Student: What surface does the binder cover on our target, the antibiotic biosynthesis monooxygenase domain protein from Syntrophotalea?

Target sequence: MALTVVAKFVAKAGKEEELKKEFLERIEPTRAEPGCISYELHQDIDNPAIMVFLENWKSKEDLEKHLAMPYLQSLLGLVGDMCAEPPEIRMATKIA

Starting nanobody: EVQLVESGGGLVQAGGSLRLSCVASGILVEKGQMAWYRQPPGNERDWVATIFLLAIFYADSVKGRFTVSRDNAKNTLYLQMNSLEPEDTATYYCWDGNNKIWGQGTLVTVSS

Structure prediction before any mutation:
Amino acid sequence: MALTVVAKFVAKAGKEEELKKEFLERIEPTRAEPGCISYELHQDIDNPAIMVFLENWKSKEDLEKHLAMPYLQSLLGLVGDMCAEPPEIRMATKIA
Amino acid sequence: EVQLVESGGGLVQAGGSLRLSCVASGILVEKGQMAWYRQPPGNERDWVATIFLLAIFYADSVKGRFTVSRDNAKNTLYLQMNSLEPEDTATYYCWDGNNKIWGQGTLVTVSS
Repeated sequence: MALTVVAKFVAKAGKEEELKKEFLERIEPTRAEPGCISYELHQDIDNPAIMVFLENWKSKEDLEKHLAMPYLQSLLGLVGDMCAEPPEIRMATKIA
Repeated sequence: EVQLVESGGGLVQAGGSLRLSCVASGILVEKGQMAWYRQPPGNERDWVATIFLLAIFYADSVKGRFTVSRDNAKNTLYLQMNSLEPEDTATYYCWDGNNKIWGQGTLVTVSS
């Protein structure tokens, strides 16, 4: 069953560009995963520290494979250093 | 109804270790986003760690010393705390991010 993920990250002051660079480096490897339908990074219009991923995965299992990738695990390890707030992550199914 | 019950807190010497447990009912710990927070005496509640599926995020102050895990068969979330410092003294809370439900907390006191 296809799965939508919305993941919000808030960079610490002064870490906005560094965090964005780290996120951008994972875009193409993630999109190349067989289970990835779409993987798009967004930045808040007014606050450059706020960044949001909109993701679509073929299944929950495919999302779990993504989370296990070494390039993603390395990114997850940076969150405590670079983010001002805990990540906010929701899983959803498309209903309309 | 969703309930989260923390346990495992206590008094420990600096440099010591403790393992906290959060037993859940009314939800499954493998679903959604769960977290540990702590509230030092007289202070605001601080984020400690978040778990979402295979993704685990740590606050910088605990990274490398604390480890989150879960046992799905026991419907329990764990926080392993090593190399404890007096600054880690706090009431520790389990949090279910999907339902916005807090546990009652378990007190950890780290003496110097």

Tutor: It covers a largely hydrophobic patch where the target's helical L63, L67, L76 and V79 meet loop residue P87 and strand residues I89 and M91. The binder's CDR2 lies against it through F52, L53, A55 and F57. Numbering is sequential along each chain. All structures and binding changes here are computed, not measured.

Student: Call the best design so far the parent. How does G32R/F57L/A59P stack up against it?

Tutor: Roughly level in predicted binding, so the parent stays. The smaller L57 loses target L76 and I89, while binder K100 gains a salt bridge to target E88, which may help compensate.

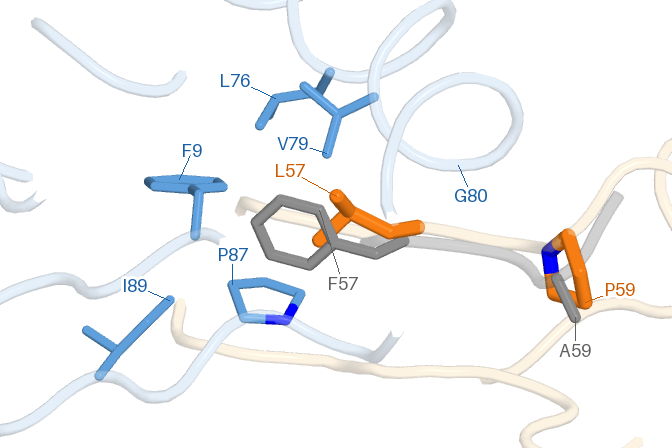
F57L and A59P near target L76, V79, G80 and I89, with old side chains gray, new ones orange and target residues blue. Dashes in these pictures mark polar contacts in a single prediction; only those that persist from model to model count as bonds in the text.

Student: Any binding benefit from L54H/A55I/N98D?

Tutor: None; a large loss is predicted. H54 still meets target E64 and I55 adds target L76, but binder F52 loses target L63. Extra bulk at 55 may displace CDR2, though no edit is isolated.

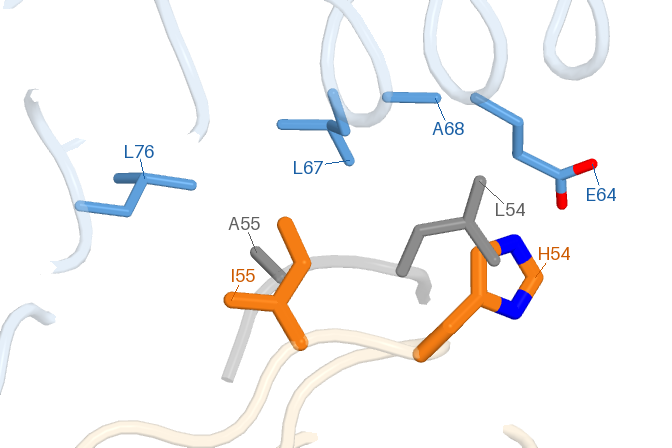
L54H and A55I near target E64, L67, A68 and L76.

Student: How does F52W/G97A/N98A change affinity?

Tutor: It is predicted to stay about the same. W52 keeps phenylalanine's partners and adds target V5, so a larger aromatic seems to fit. Binder A55 loses target L67, and both CDR3 alanines lack lasting contacts.

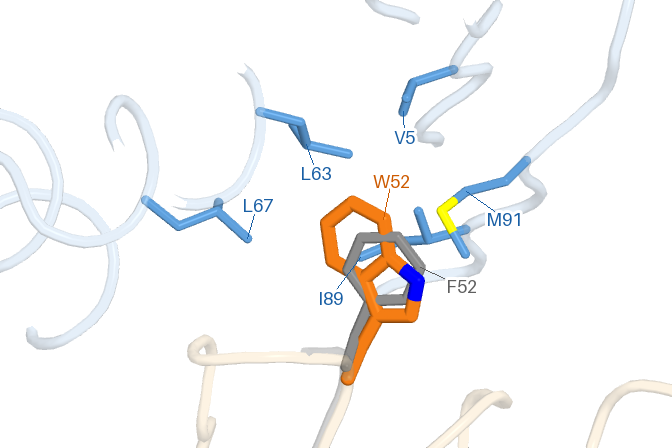
F52W near target V5, L63, L67, I89 and M91.

Student: After T50R/F52E/I56V, how well does it bind?

Tutor: Far less well, by prediction. The binder cannot be placed reliably, so there are no new contacts to read. Putting a charge where F52 meets hydrophobic target side chains is a plausible cause.

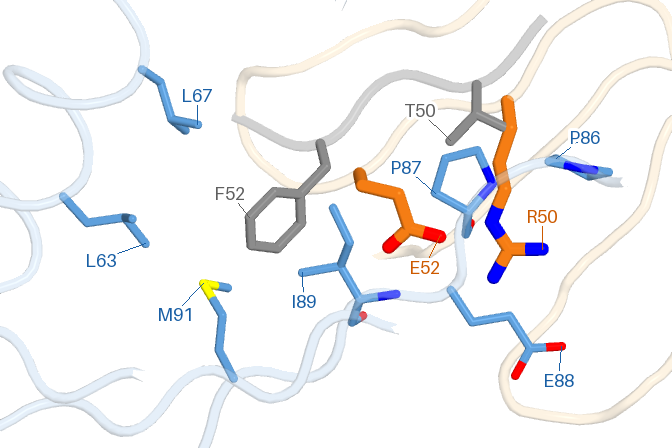
F52E and T50R with target L63, L67, P86, I89 and M91.

Student: How does G32K/L53Q/F57S compare with the parent?

Tutor: Behind it in modelled binding. Q53 keeps target L67 but gives up K60, L63 and M91. S57 hydrogen-bonds to the backbone of target L76 but leaves P87 and I89. That bond seems poor compensation for the lost nonpolar cover.

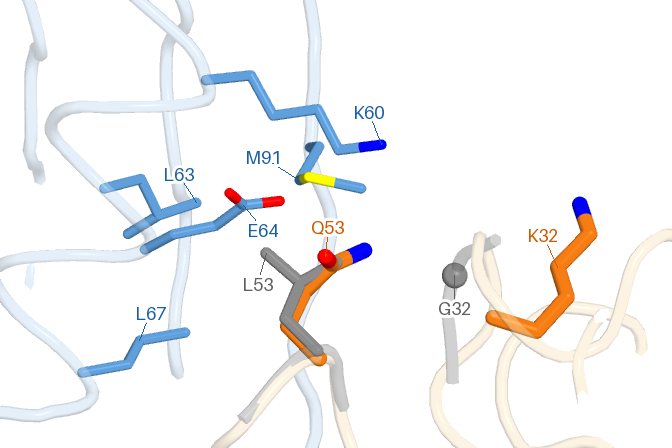
L53Q and G32K near target K60, L63, L67 and M91.

Student: Does G32E/Y58R/G97D bring any benefit?

Tutor: No predicted benefit, no harm. In CDR3, D97 turns a glancing contact with target R90 into a salt bridge and a backbone hydrogen bond. Binder F52 loses target L63 and L67, perhaps cancelling the gain.

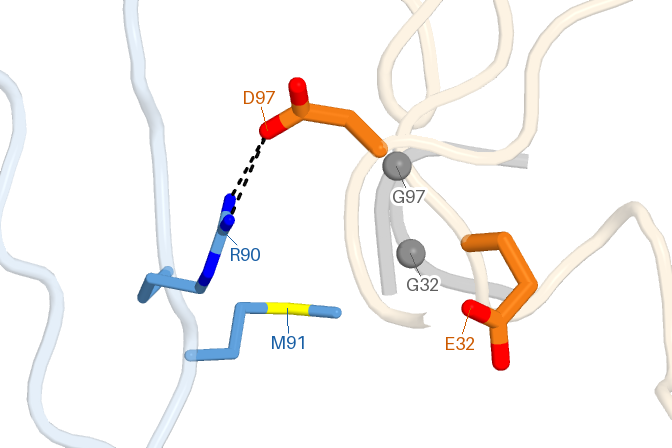
G97D and G32E near target R90 and M91.

Student: What does F52M/L54Y/I56T do to affinity?

Tutor: It sharply lowers predicted affinity. The placement is too uncertain for contacts to explain why. Losing the ring at 52 is one suspect among these CDR2 edits.

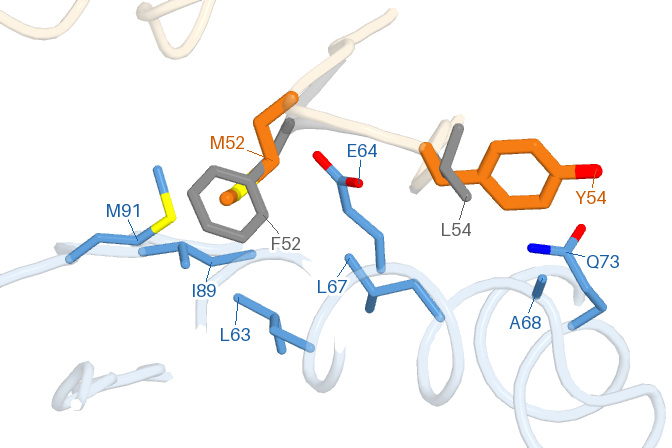
F52M and L54Y with target L63, E64, L67 and I89.

Student: How well does it bind after L54I alone?

Tutor: Better, by prediction, and this becomes the parent. Leucine lies against target E64, whereas isoleucine rests on L67 and A68 of the same helix. Branching nearer the backbone appears to suit those nonpolar neighbours.

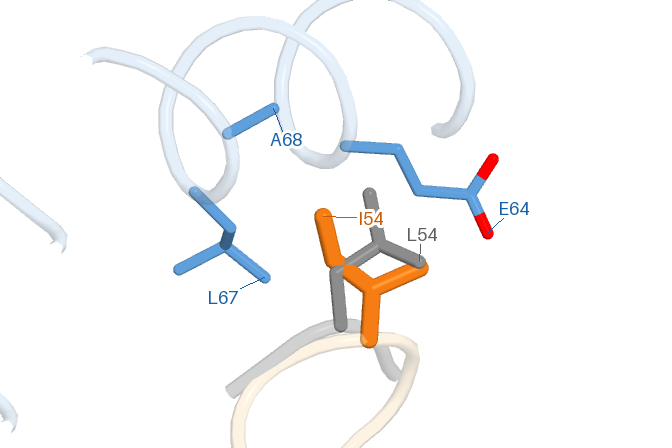
L54I near target E64, L67 and A68.

Student: Where does A55R/F57I/N98G stand against that parent?

Tutor: Far behind in predicted binding. R55 adds target Q73, L76 and a hydrogen bond to the L67 backbone, but I57 loses target V79 and I89. Crowding at 55 or the missing ring at 57 could outweigh the additions.

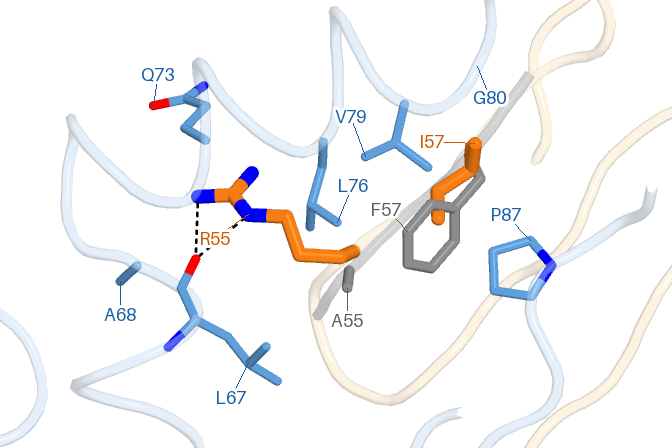
F57I and A55R near target L67, Q73, L76, V79 and P87.

Student: Any gain from A55P?

Tutor: None; it is a large predicted liability. Proline loses alanine's contact with target L67. Binder I54 also leaves target A68, and binder F57 leaves target L76 and I89. Proline's constrained backbone probably distorts the loop.

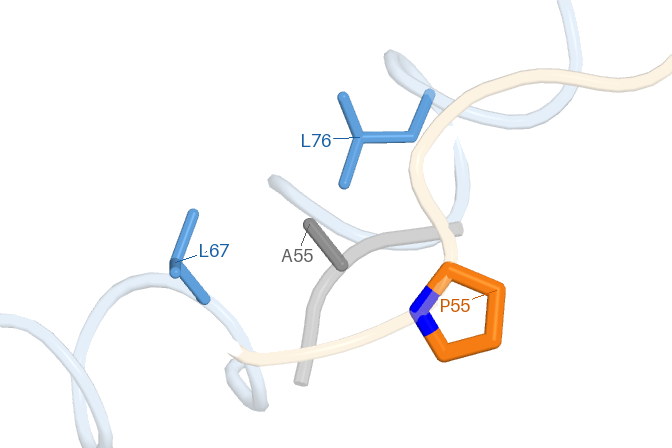
A55P near target L67 and L76.

Student: How does affinity respond to F52L/L53Y/A59Q?

Tutor: It is expected to fall steeply. L52 retains only target L67, and Y53 only target K60 and M91. Neither covers target L63 now, suggesting that shape matters as well as hydrophobicity.

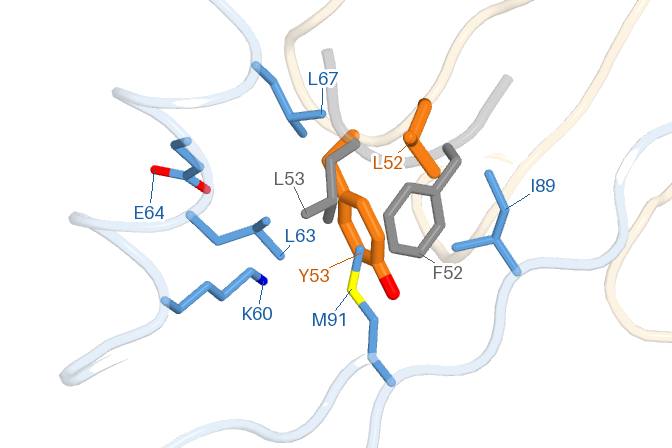
L53Y and F52L near target K60, L63, L67, I89 and M91.

Student: And how does it bind after K31E/Q33E/I56L?

Tutor: Better in the predictions, so all three carry forward. In CDR1, E31 begins to graze target K60 and M91, while E33 trades hydrogen bonds to the target's P87 and I89 backbone for contact with E88. L56 just brushes target L76. Reversing the charge near K60 may help, but this round cannot assign credit.

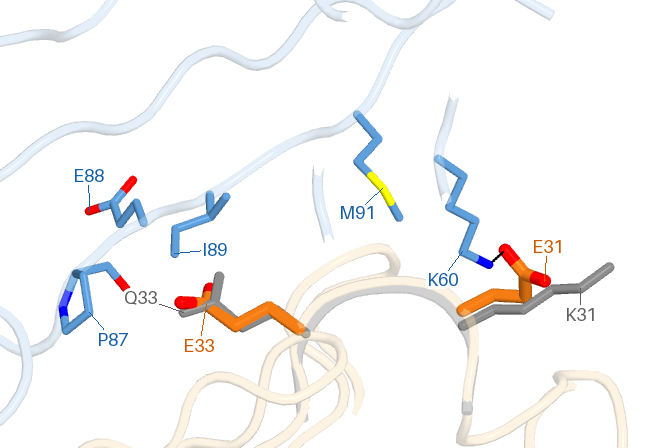
Q33E and K31E near target K60, P87, E88 and I89.

Student: How does G97L measure up?

Tutor: About level in modelled binding, so the parent stays. Glycine skims target R90, and leucine only skims target P86 and P87. Binder E33 gains a hydrogen bond to the target's I89 backbone, while binder L53 loses target K60.

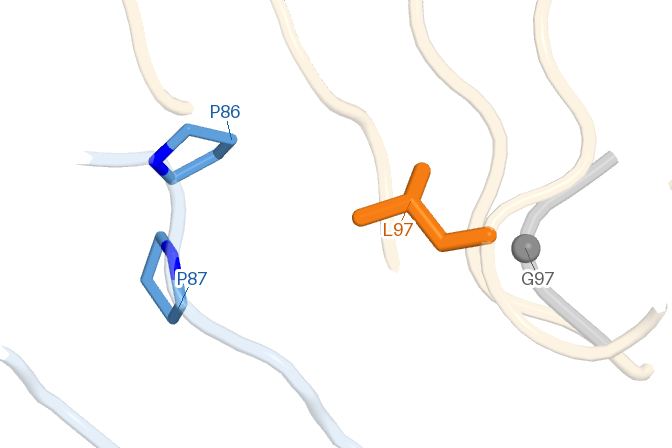
G97L near target P86 and P87.

Student: Is there a benefit from F52Q/I54L/G97Y?

Tutor: No, predicted binding is much weaker. Q52 hydrogen-bonds to the backbone of target I89 but abandons L63 and L67, and L54 loses target A68. Y97 hardly reaches target R90. Poorer cover of the helix is a likely cost.

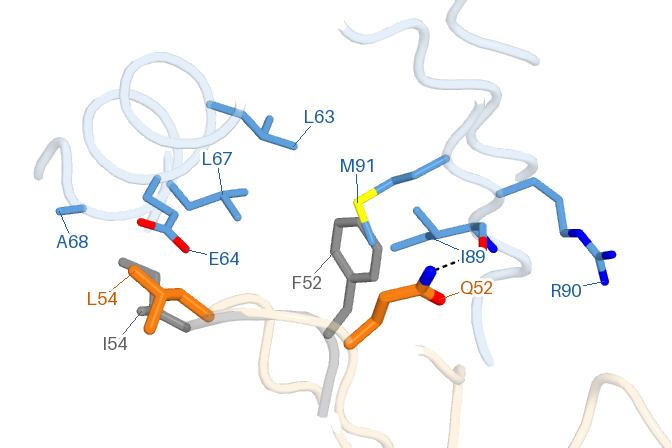
F52Q and I54L near target L63, L67, A68 and I89.

Student: How does I54E/F57Y/N98F affect affinity?

Tutor: Computed affinity drops greatly. E54 loses target A68 and sits against the like-charged E64, though its backbone bonds to target Q73. Y57 loses target L76 and I89, and F98's side chain meets target M91 instead of R90. Either CDR2 edit could be costly.

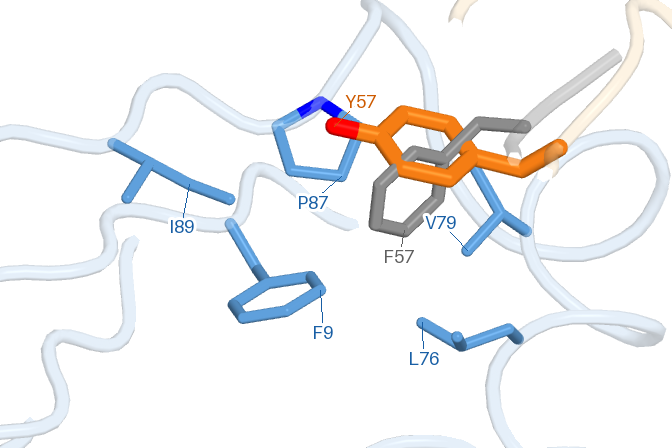
F57Y near target F9, L76, V79, P87 and I89.

Student: With E30G/G97L/N99H, how well does it bind?

Tutor: It is predicted to bind better, and becomes the parent. L97 now lies against target E88 and R90, and binder E33 bonds to the target's I89 backbone. G30 only grazes target K60, and H99 has no stable partner. Since G97L alone is neutral, the gain seems to need at least one companion edit.

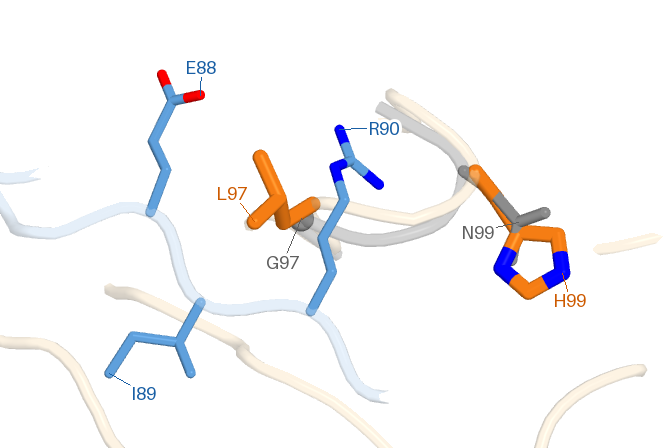
G97L and N99H near target E88, I89 and R90.

Student: How does G30D fare against this parent?

Tutor: Roughly even in predicted binding, and it is not kept. D30 gains a backbone hydrogen bond to target K60, but binder E31 loses its salt bridge to that lysine, apparently an even trade.

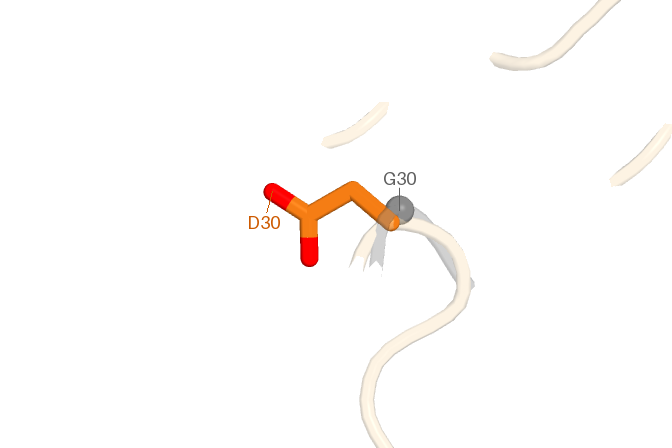
G30D, with no target residue near enough to draw.

Student: Any benefit from F57Y by itself?

Tutor: None; it is a predicted liability. Both rings touch target L76, V79, P87 and I89, so the contacts don't explain it. Burying a hydroxyl among nonpolar groups may carry a penalty.

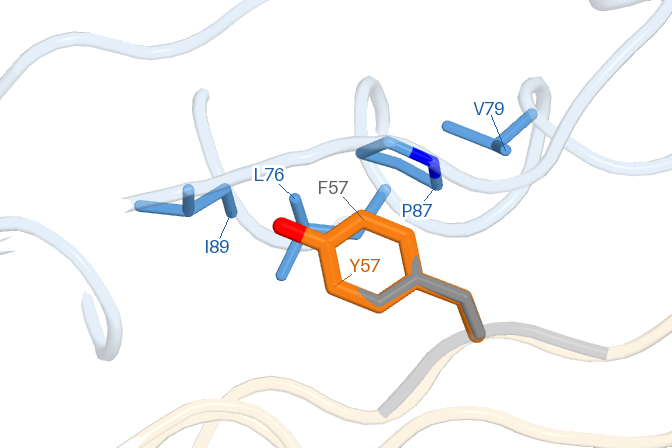
F57Y near target L76, V79, P87 and I89.

Student: What happens to affinity with E31W/L97Y/N98E?

Tutor: It is predicted to fall. W31 leans on target K60 and M91 but forfeits the salt bridge, and E98 loses the hydrogen bond to target R90. Y97's new hydrogen bond to target E88 seems not to make up for them.

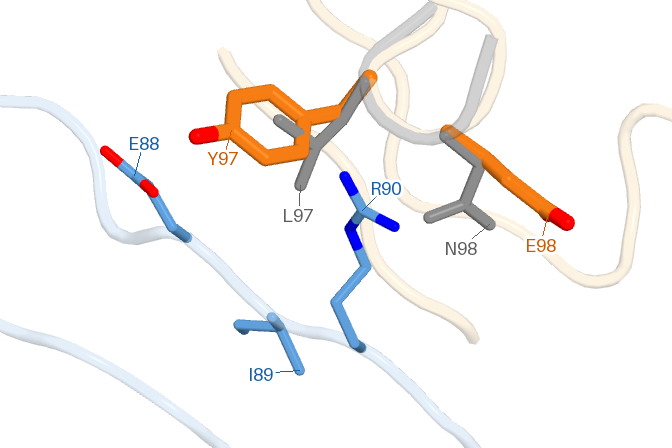
L97Y and N98E near target E88, I89 and R90.

Student: Which design comes out best overall?

Tutor: The one carrying E30G/K31E/Q33E/L54I/I56L/G97L/N99H. It is predicted to bind far better than the start, with a confidently modelled interface.

Its sequence: EVQLVESGGGLVQAGGSLRLSCVASGILVGEGEMAWYRQPPGNERDWVATIFLIALFYADSVKGRFTVSRDNAKNTLYLQMNSLEPEDTATYYCWDLNHKIWGQGTLVTVSS

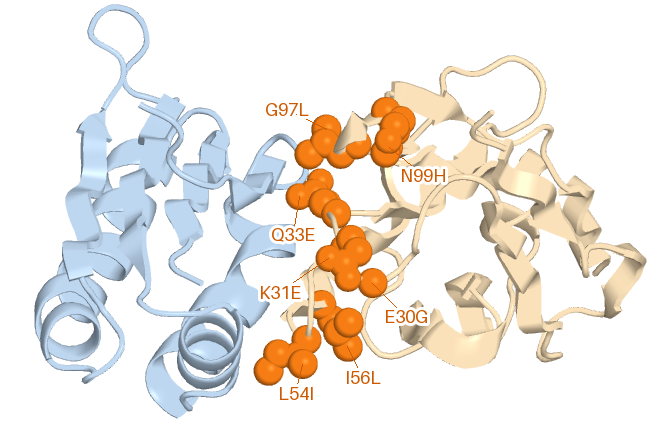
The whole final complex, target pale blue and binder pale orange, with side chains that differ from the start as orange spheres.

Student: So what does this target want from a binder?

Tutor: The predictions favor a closely fitting hydrophobic CDR2: an aromatic at 52, leucine at 53, isoleucine at 54, a small alanine at 55 and phenylalanine at 57. Single edits support the choices at 54, 55 and 57, while those at 52 and 53 are inferred from combinations.

Around that core, the favored design sets binder E31 against target K60, binder E33 against the target's I89 backbone, and binder L97 and N98 against target R90, though their separate contributions are unresolved. The predictions argue against proline or bulk at 55, tyrosine at 57, and polar or charged replacements in the core, even ones that add a hydrogen bond.